Substitutions in a nanobody against a universal stress protein

The target is a universal stress protein from Arthrobacter: MVEPAQFKKIVVGVDGSDSSVQALLQAQALAVPLGATLEAVTCWEIPQLYDRYVVLQADDFRDSAEKVQQDALTRAFGNEVPRNVTARLVHGSPKSALIEESKSASMLVLGRRGHGRFAGHLFGSVSSSLVVHAHCPVLVVQLPDAGEASSA

The starting binder is a 122-residue nanobody: QVQLVESGGGSVQPGESLRLSCQASGRTFSELAMAWYRQAPGKQRELVARIYRNGFELYGDSAWGRFTISRDNTRNTVYLQMTSLNVEDTAVYYCNGRRYSGPYGDYEEEYWGRGTQVTVSS

Here is the predicted structure of the unmutated complex.
């Protein structure tokens, strides 16, 4: 018998990619029947190279991550984000942050990186690392085949 | 124009709770995303929590698991319920309001309160 406390929270890594939007949708489809909350986590950091060349404020990188996260949530849920969904911005690398989040999560849900061209988004190396190092079950969500969408 | 006035700050001991309030003037409160930021001595200002027009909540590192943001559009007030306070929570807490333009996170207007001091000491 699974204790109710073990299925309290599902964490989704969100980097703004199409696969992370799909991850939000599939995570919510699981969260509702399980009675779980859904926590969308987006990471931000100040790249060390940028720190050397430009005086940058943390606000700029944090606001950019918030923007990416809000766009992903809107693409997944529209203007009415479900009540069981909350968001979090975490300062740090995705690997370290999501490993840490896995310690309190019932499940992590991640998008698998396809042949996308977004730099700085969640990569296959992050999902591969979390499958090995996470402290909870990991679900990796794959985008539908893009070729099938064009045949209609 | 929008004016933001914080209240509820003060001195407490570790482990105690506080509830901050921010009263907004004007008729546009329900159109704003409201937030709490904080700045501790010698540190950069950080986002504690934001609550959007539709009630969606976003939390920063420092708030997760201990703090809850909420809003009451009928009283033009945003709240921050803080529990399990520790010394690292000592800071000036600022109320913030933003009018976002569209779904992509750009904002047209931003308002700040004067801040309220929270001090946690044993």
């Amino acid at each position: 018998m699974v204790e109710p406390a073990q299925f309290k929270k599902i964490v989704v890594g969100v980097d703004g990619s199409d696969s992370s939007v799909q991850a939000l949708l599939q995570a919510q489809a699981l969260a509702v029947p399980l009675g779980a909350t859904l926590e969308a986590v987006t990471c931000w950091e100040i790249p060390q190279l940028y720190d050397r060349y430009v005086v940058l404020q943390a606000d700029d990188f944090r606001d950019s991550a918030e923007k990416v996260q809000q766009d992903a949530l809107t693409r997944a849920f529209g203007n009415e984000v479900p009540r069981n969904v909350t968001a979090r911005l975490v300062h740090g690398s995705p690997k370290s942050a999501l490993i840490e989040e896995s310690k309190s999560a019932s499940m992590l849900v991640l998008g698998r990186r396809g042949h996308g061209r977004f730099a700085g988004h969640l990569f296959g190396s992050v999902s591969s690392s979390l499958v090995v190092h996470a402290h909870c079950p990991v679900l990796v969500v794959q985008l539908p085949d893009a070729g099938e969408a064009s045949s209609a | 124009q929008v004016q933001l006035v914080e209240s509820g700050g003060g001195s407490v001991q570790p482990g105690e709770s506080l509830r901050l309030s921010c009263q907004a003037s004007g008729r546009t409160f329900s159109e704003l995303a409201m937030a709490w930021y904080r700045q501790a001595p010698g540190k950069q200002r950080e986002l504690v929590a934001r609550i959007y027009r539709n009630g969606f909540e976003l939390y920063g590192d420092s708030a997760w698991g201990r703090f809850t943001i909420s809003r009451d559009n009928t009283r033009n007030t945003v709240y921050l319920q803080m529990t399990s306070l520790n010394v690292e929570d000592t800071a000036v807490y600022y109320c913030n309001g933003r009018r976002y333009s569209g779904p992509y996170g750009d904002y047209e207007e931003e308002y700040w309160g004067r801040g309220t001091q929270v001090t946690v000491s044993s």

Numbering runs sequentially along each chain and follows no antibody scheme. All structures and binding outcomes here are predicted by computer, and none is measured.

The site has two main parts. A target helix presents D59, D63, E66, K67, Q70 and D71, mostly to charged and aromatic side chains of the binder. Beside it, the binder's CDR2 pairs backbone to backbone with a target strand at A87 and L89.

The first mutant is Y to K at position 52, in CDR2, where the tyrosine hydrogen-bonds to target E66 and Q70 and rests against Q70. Predicted affinity is far lower, and the starting design stays. No reliable binding mode emerges, so the structure cannot say why lysine fails in this sequence.

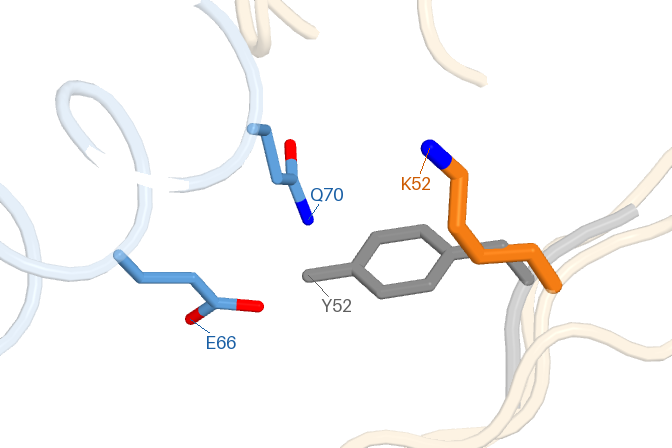
Y to K at position 52, with the old side chain gray, the new one orange, and target E66 and Q70 blue. Here and below, any dashes link polar atoms that lie close in one sampled model; only those that persist from model to model count as bonds in the text.

Next come two CDR3 substitutions, P to N at position 103 and Y to S at position 104. The proline grazes target Q70, D71 and T74, while the tyrosine lies against D71. The modelled interaction gets stronger, and both are carried forward. N103 meets target T74 and hydrogen-bonds to N79, while S104 only brushes K67 and D71. Either the new polar contact or the removal of a bulky ring could be responsible.

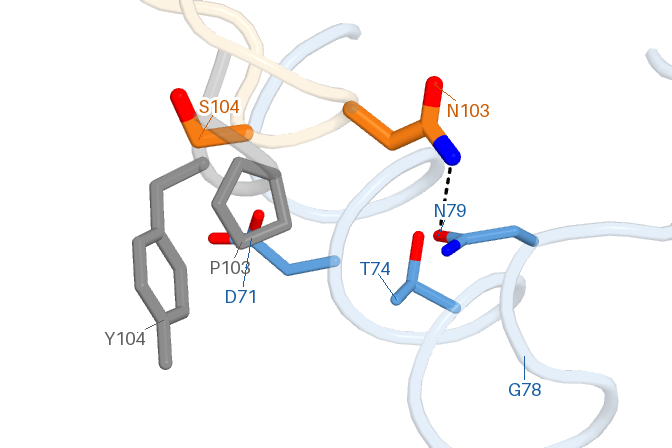
P to N at position 103 and Y to S at position 104, with target D71, T74 and N79.

L to I at position 58 alters a CDR2 side chain nestled against target E66, A87, R88 and L89. This is a poorer predicted binder, so leucine stays. Isoleucine loses the R88 contact, perhaps because branching nearer the backbone fits less well against the strand.

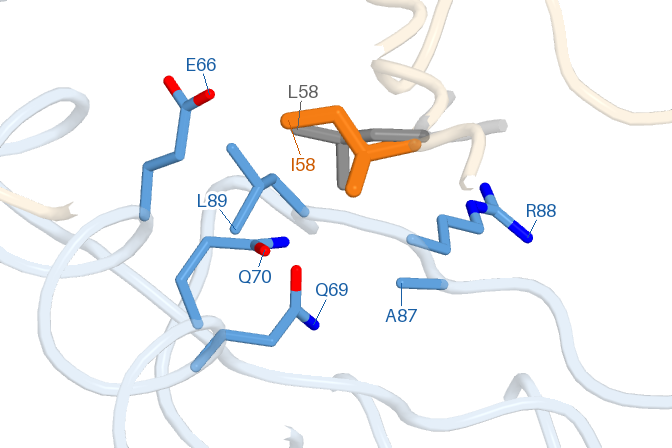
L to I at position 58, with target E66, A87, R88 and L89.

Y to S at position 52 removes the ring that lies on target Q70 and hydrogen-bonds to E66. The mutant is predicted to bind much more weakly and is dropped. It cannot be placed with confidence; serine may be too short to reach the helix.

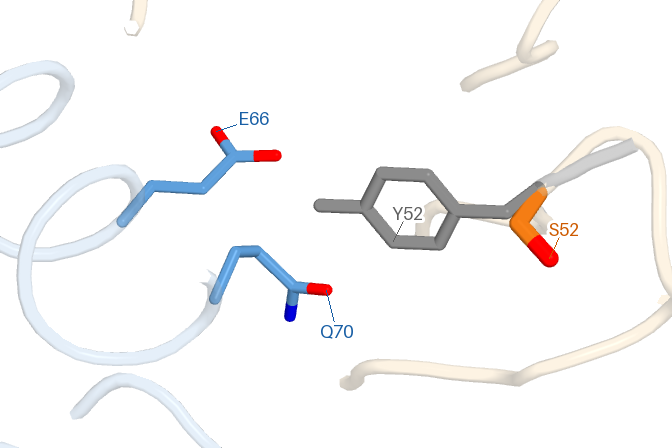
Y to S at position 52, overlaid on the earlier pose, with target E66 and Q70.

Y to H at position 59 changes a residue whose backbone pairs with target A87 and L89. Predicted affinity is higher, making this the best design so far. The pairing persists, while binder N54 loses its hydrogen bond to the target N79 backbone. These contacts do not explain the gain.

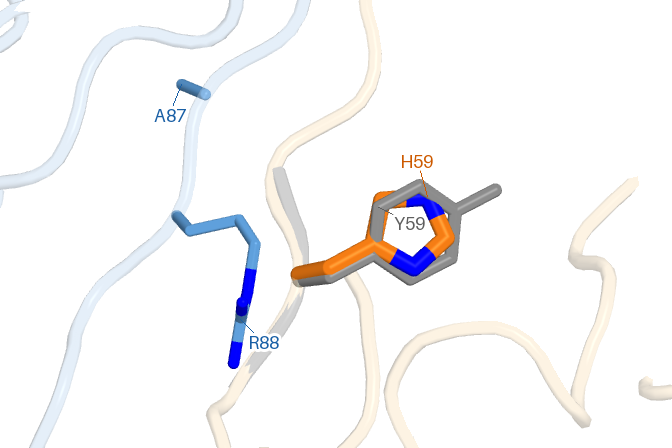
Y to H at position 59, with target A87 and R88.

N to P at position 103 restores the original residue in place of an asparagine that touches and hydrogen-bonds to target T74 and N79. Predicted binding is essentially unchanged, and asparagine is retained. Proline hardly reaches either partner, so those bonds seem dispensable, and the earlier gain may owe more to binder S104.

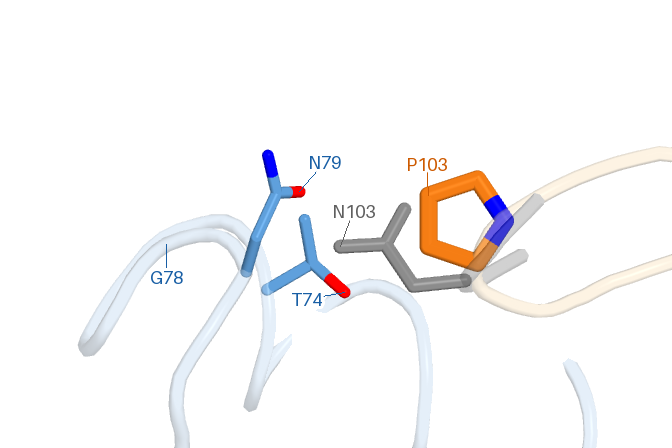
N to P at position 103, with target T74, G78 and N79.

L to F at position 58 comes with N to I at position 103, altering both the leucine against the target strand and the asparagine at target T74 and N79. The pair is predicted to destabilize the complex severely, and neither is kept. There is no dependable pose. Crowding by phenylalanine is plausible, but the two effects cannot be separated.

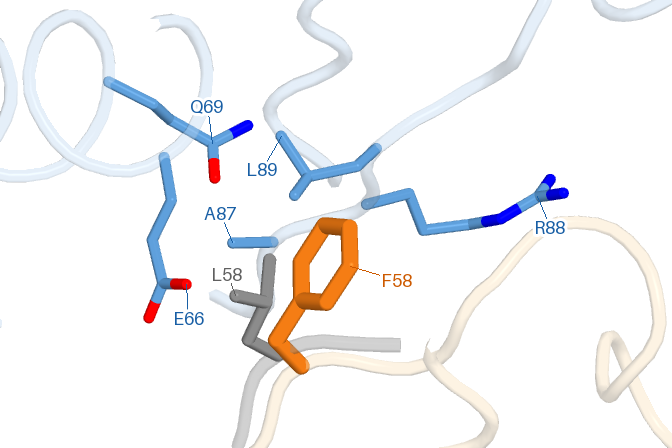
L to F at position 58, overlaid on the earlier pose, with target E66, A87, R88 and L89.

Another double mutant joins F to D at position 56 with L to I at position 58. The phenylalanine covers target L73, V81, V85, T86 and A87, next to the leucine's site. Predicted affinity is much lower, and the pair is discarded. No convincing complex forms. A carboxylate on this largely nonpolar patch probably adds to the penalty already seen for isoleucine.

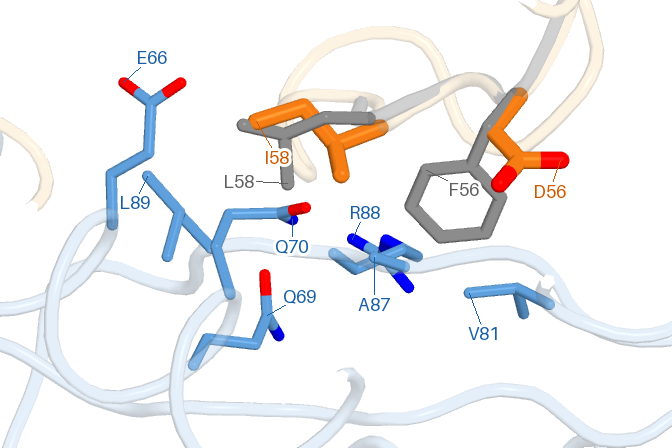
F to D at position 56 and L to I at position 58, overlaid on the earlier pose, with target E66, V81, A87 and L89.

R to D at position 50 reverses the charge of a CDR2 residue salt-bridged to target E66. The modelled interaction gets far weaker, so arginine remains. The mutant's placement is uncertain, but it presumably loses the bridge and may repel the glutamate.

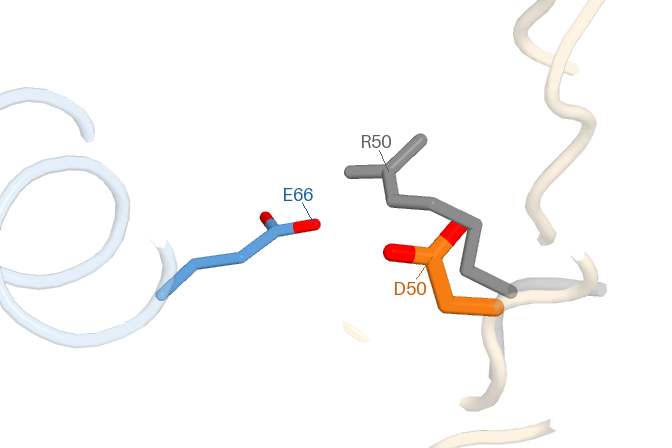
R to D at position 50, overlaid on the earlier pose, with target E66.

Y to K at position 52 returns, now in a binder carrying H59, N103 and S104, with the tyrosine still contacting target E66 and Q70. This time the mutant is a better predicted binder, and lysine is adopted. It lies along Q70 and hydrogen-bonds to it, with a reach that serine lacks. Its effect apparently depends on the intervening substitutions, though the contacts do not show how.

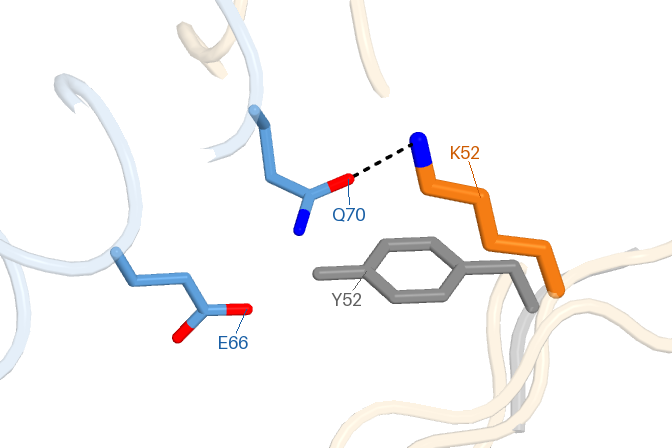
Y to K at position 52, with target E66 and Q70.

F to L at position 56 puts a smaller hydrophobic residue on the patch formed by target L73, V81 and V85 to A87. The mutant is predicted to bind more tightly and becomes the best design so far. Leucine touches only V85 and T86, but binder L47 now meets target R62, and binder N54 regains its bond to the target N79 backbone. The smaller side chain may let the whole nanobody settle differently.

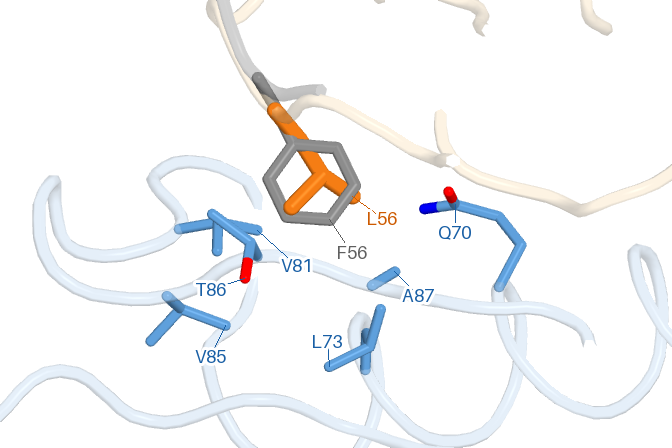
F to L at position 56, with target L73, V81, V85, T86 and A87.

R to H at position 98, in CDR3, replaces an arginine that forms salt bridges with target D63 and E66. Predicted affinity falls sharply, and the substitution is rejected. No trustworthy pose results; histidine, shorter and mostly neutral, is unlikely to bridge both acids.

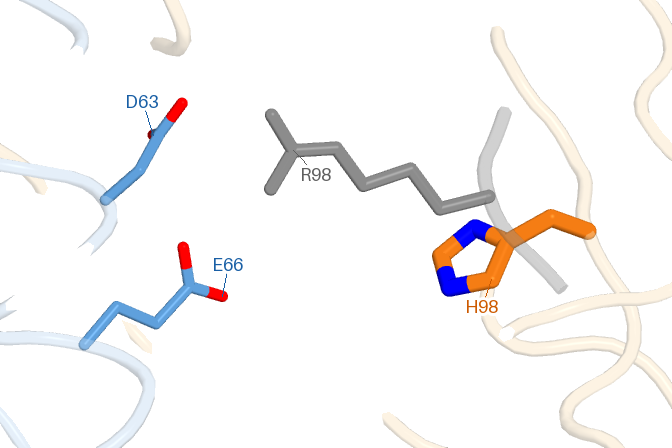
R to H at position 98, with target D63 and E66.

R to V at position 50 exchanges the arginine that leans on and charge-pairs with target E66 for a small nonpolar residue. This is a far poorer predicted binder and is set aside. It has no well-defined pose. Since both valine and aspartate fail, losing the long, positive side chain seems enough to do the damage.

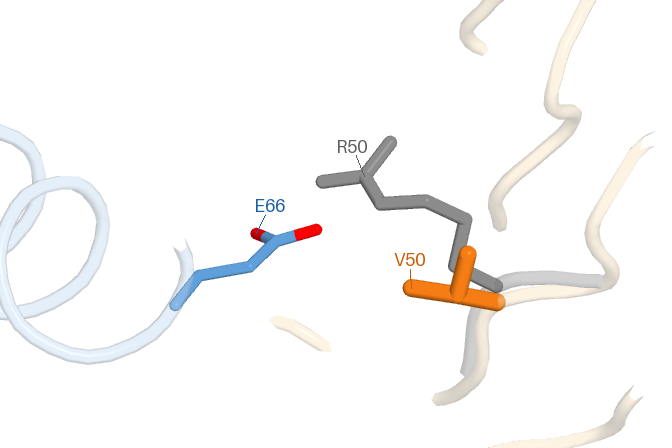
R to V at position 50, overlaid on the earlier pose, with target E66.

L to A at position 58 and D to S at position 106 together shorten the leucine against target E66 and A87 to L89 and remove the acid paired with target K67. The modelled interaction gets much weaker, and both old residues stay. The binding mode is unresolved. A cavity at position 58 or the lost salt bridge could contribute.

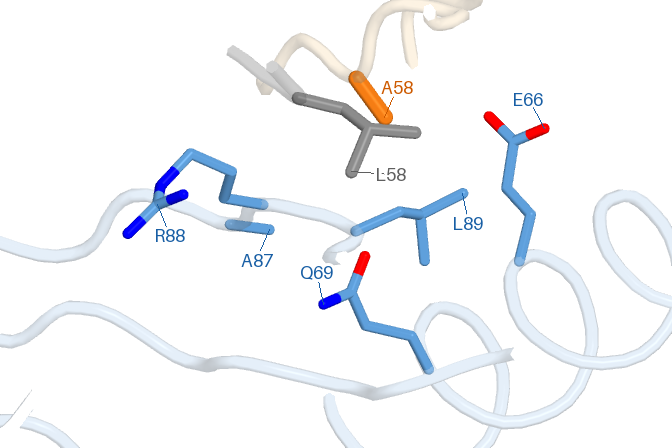
L to A at position 58, with target E66, A87, R88 and L89.

G to H at position 105 adds a side chain where the CDR3 backbone hydrogen-bonds to target D71. Predicted affinity is about the same, so glycine stays. Histidine contacts target K67, Q70 and D71 and hydrogen-bonds to T74 and the Q70 backbone. However, binder N103 lets go of target T74, and binder K52 trades its hydrogen bond to target Q70 for packing. Gains and losses seem to cancel.

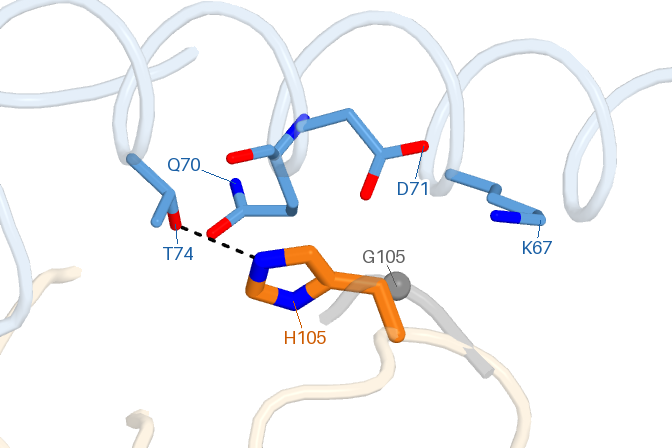
G to H at position 105, with target K67, Q70, D71 and T74.

R to N at position 98 puts a neutral amide in place of the arginine spanning target D63 and E66. It is predicted to destabilize the complex greatly and is not kept. As with histidine at this position, no credible pose appears, suggesting that polarity cannot replace arginine's charge and length.

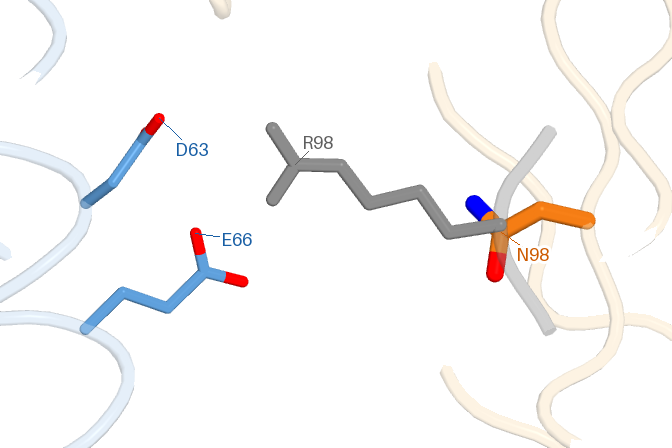
R to N at position 98, with target D63 and E66.

D to V at position 106 replaces the aspartate that rests against target K67 and forms a salt bridge with it. The modelled interaction holds about level, and aspartate is retained. Valine still touches K67, so the bridge appears optional. That points toward position 58 in the alanine and serine double mutant, although serine alone is untested.

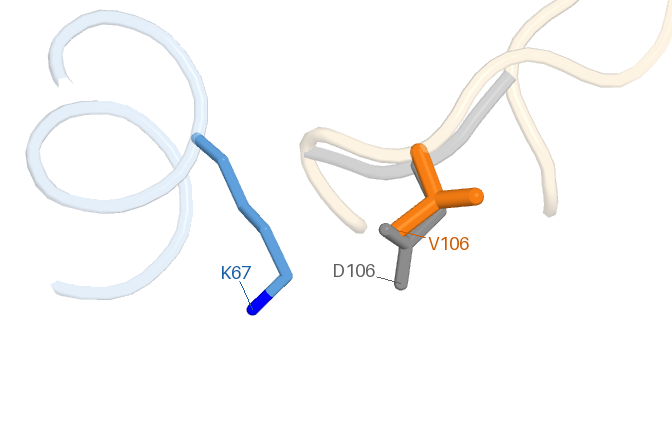
D to V at position 106, with target K67.

G to Y at position 105 places a large ring on the residue whose backbone bonds to target D71. The mutant is predicted to bind far more weakly, and glycine stays. Tyrosine lies against target K67, Q70 and D71 without histidine's hydrogen bonds, and binder N103 loses its hold on target T74 and N79. Those contacts seemed dispensable earlier, so their loss may signal a broader, uncompensated shift of the loop.

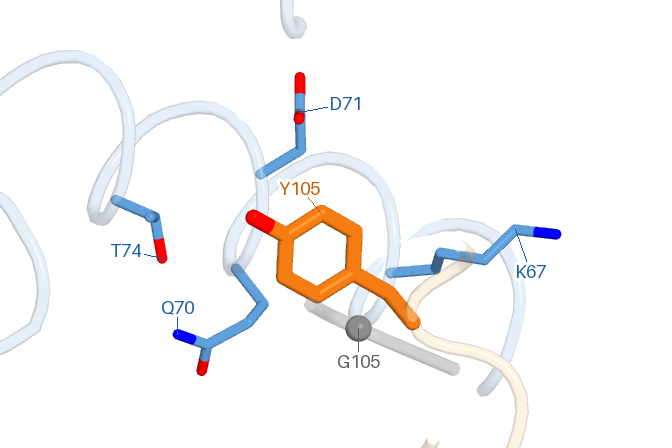
G to Y at position 105, with target K67, Q70, D71 and T74.

The best design overall carries K52, L56, H59, N103 and S104. It is a far better predicted binder than the start, with a confidently modelled interface.

Its sequence is: QVQLVESGGGSVQPGESLRLSCQASGRTFSELAMAWYRQAPGKQRELVARIKRNGLELHGDSAWGRFTISRDNTRNTVYLQMTSLNVEDTAVYYCNGRRYSGNSGDYEEEYWGRGTQVTVSS

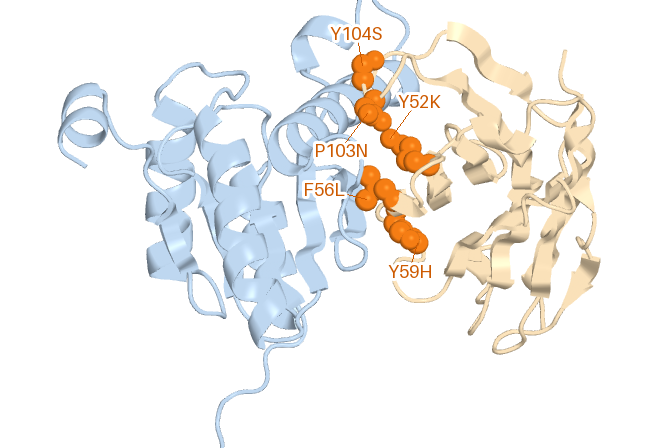
The final complex, with the target pale blue, the binder pale orange, and side chains that differ from the start as orange spheres.

Against the target helix, the predictions favor long, positive side chains: binder R50 facing target E66, and binder R98 facing target D63 and E66. Shorter neutral or acidic replacements are best avoided. At binder position 52, facing target Q70, they disfavor serine and prefer lysine to tyrosine only in the later sequence carrying H59, N103 and S104.

Along the target strand, the favored binder keeps its backbone pairing through positions 57 and 59, with histidine at 59 and leucine at both 56 and 58. Shape appears to matter at 58, where even isoleucine lowers predicted affinity. Alanine or phenylalanine there and aspartate at 56 look risky, though they appear only in double mutants.

In the binder's CDR3, the predictions favor S104 alongside either asparagine or proline at 103. They accept aspartate or valine at 106 and glycine or histidine at 105, where tyrosine should be avoided despite the extra target residues it touches.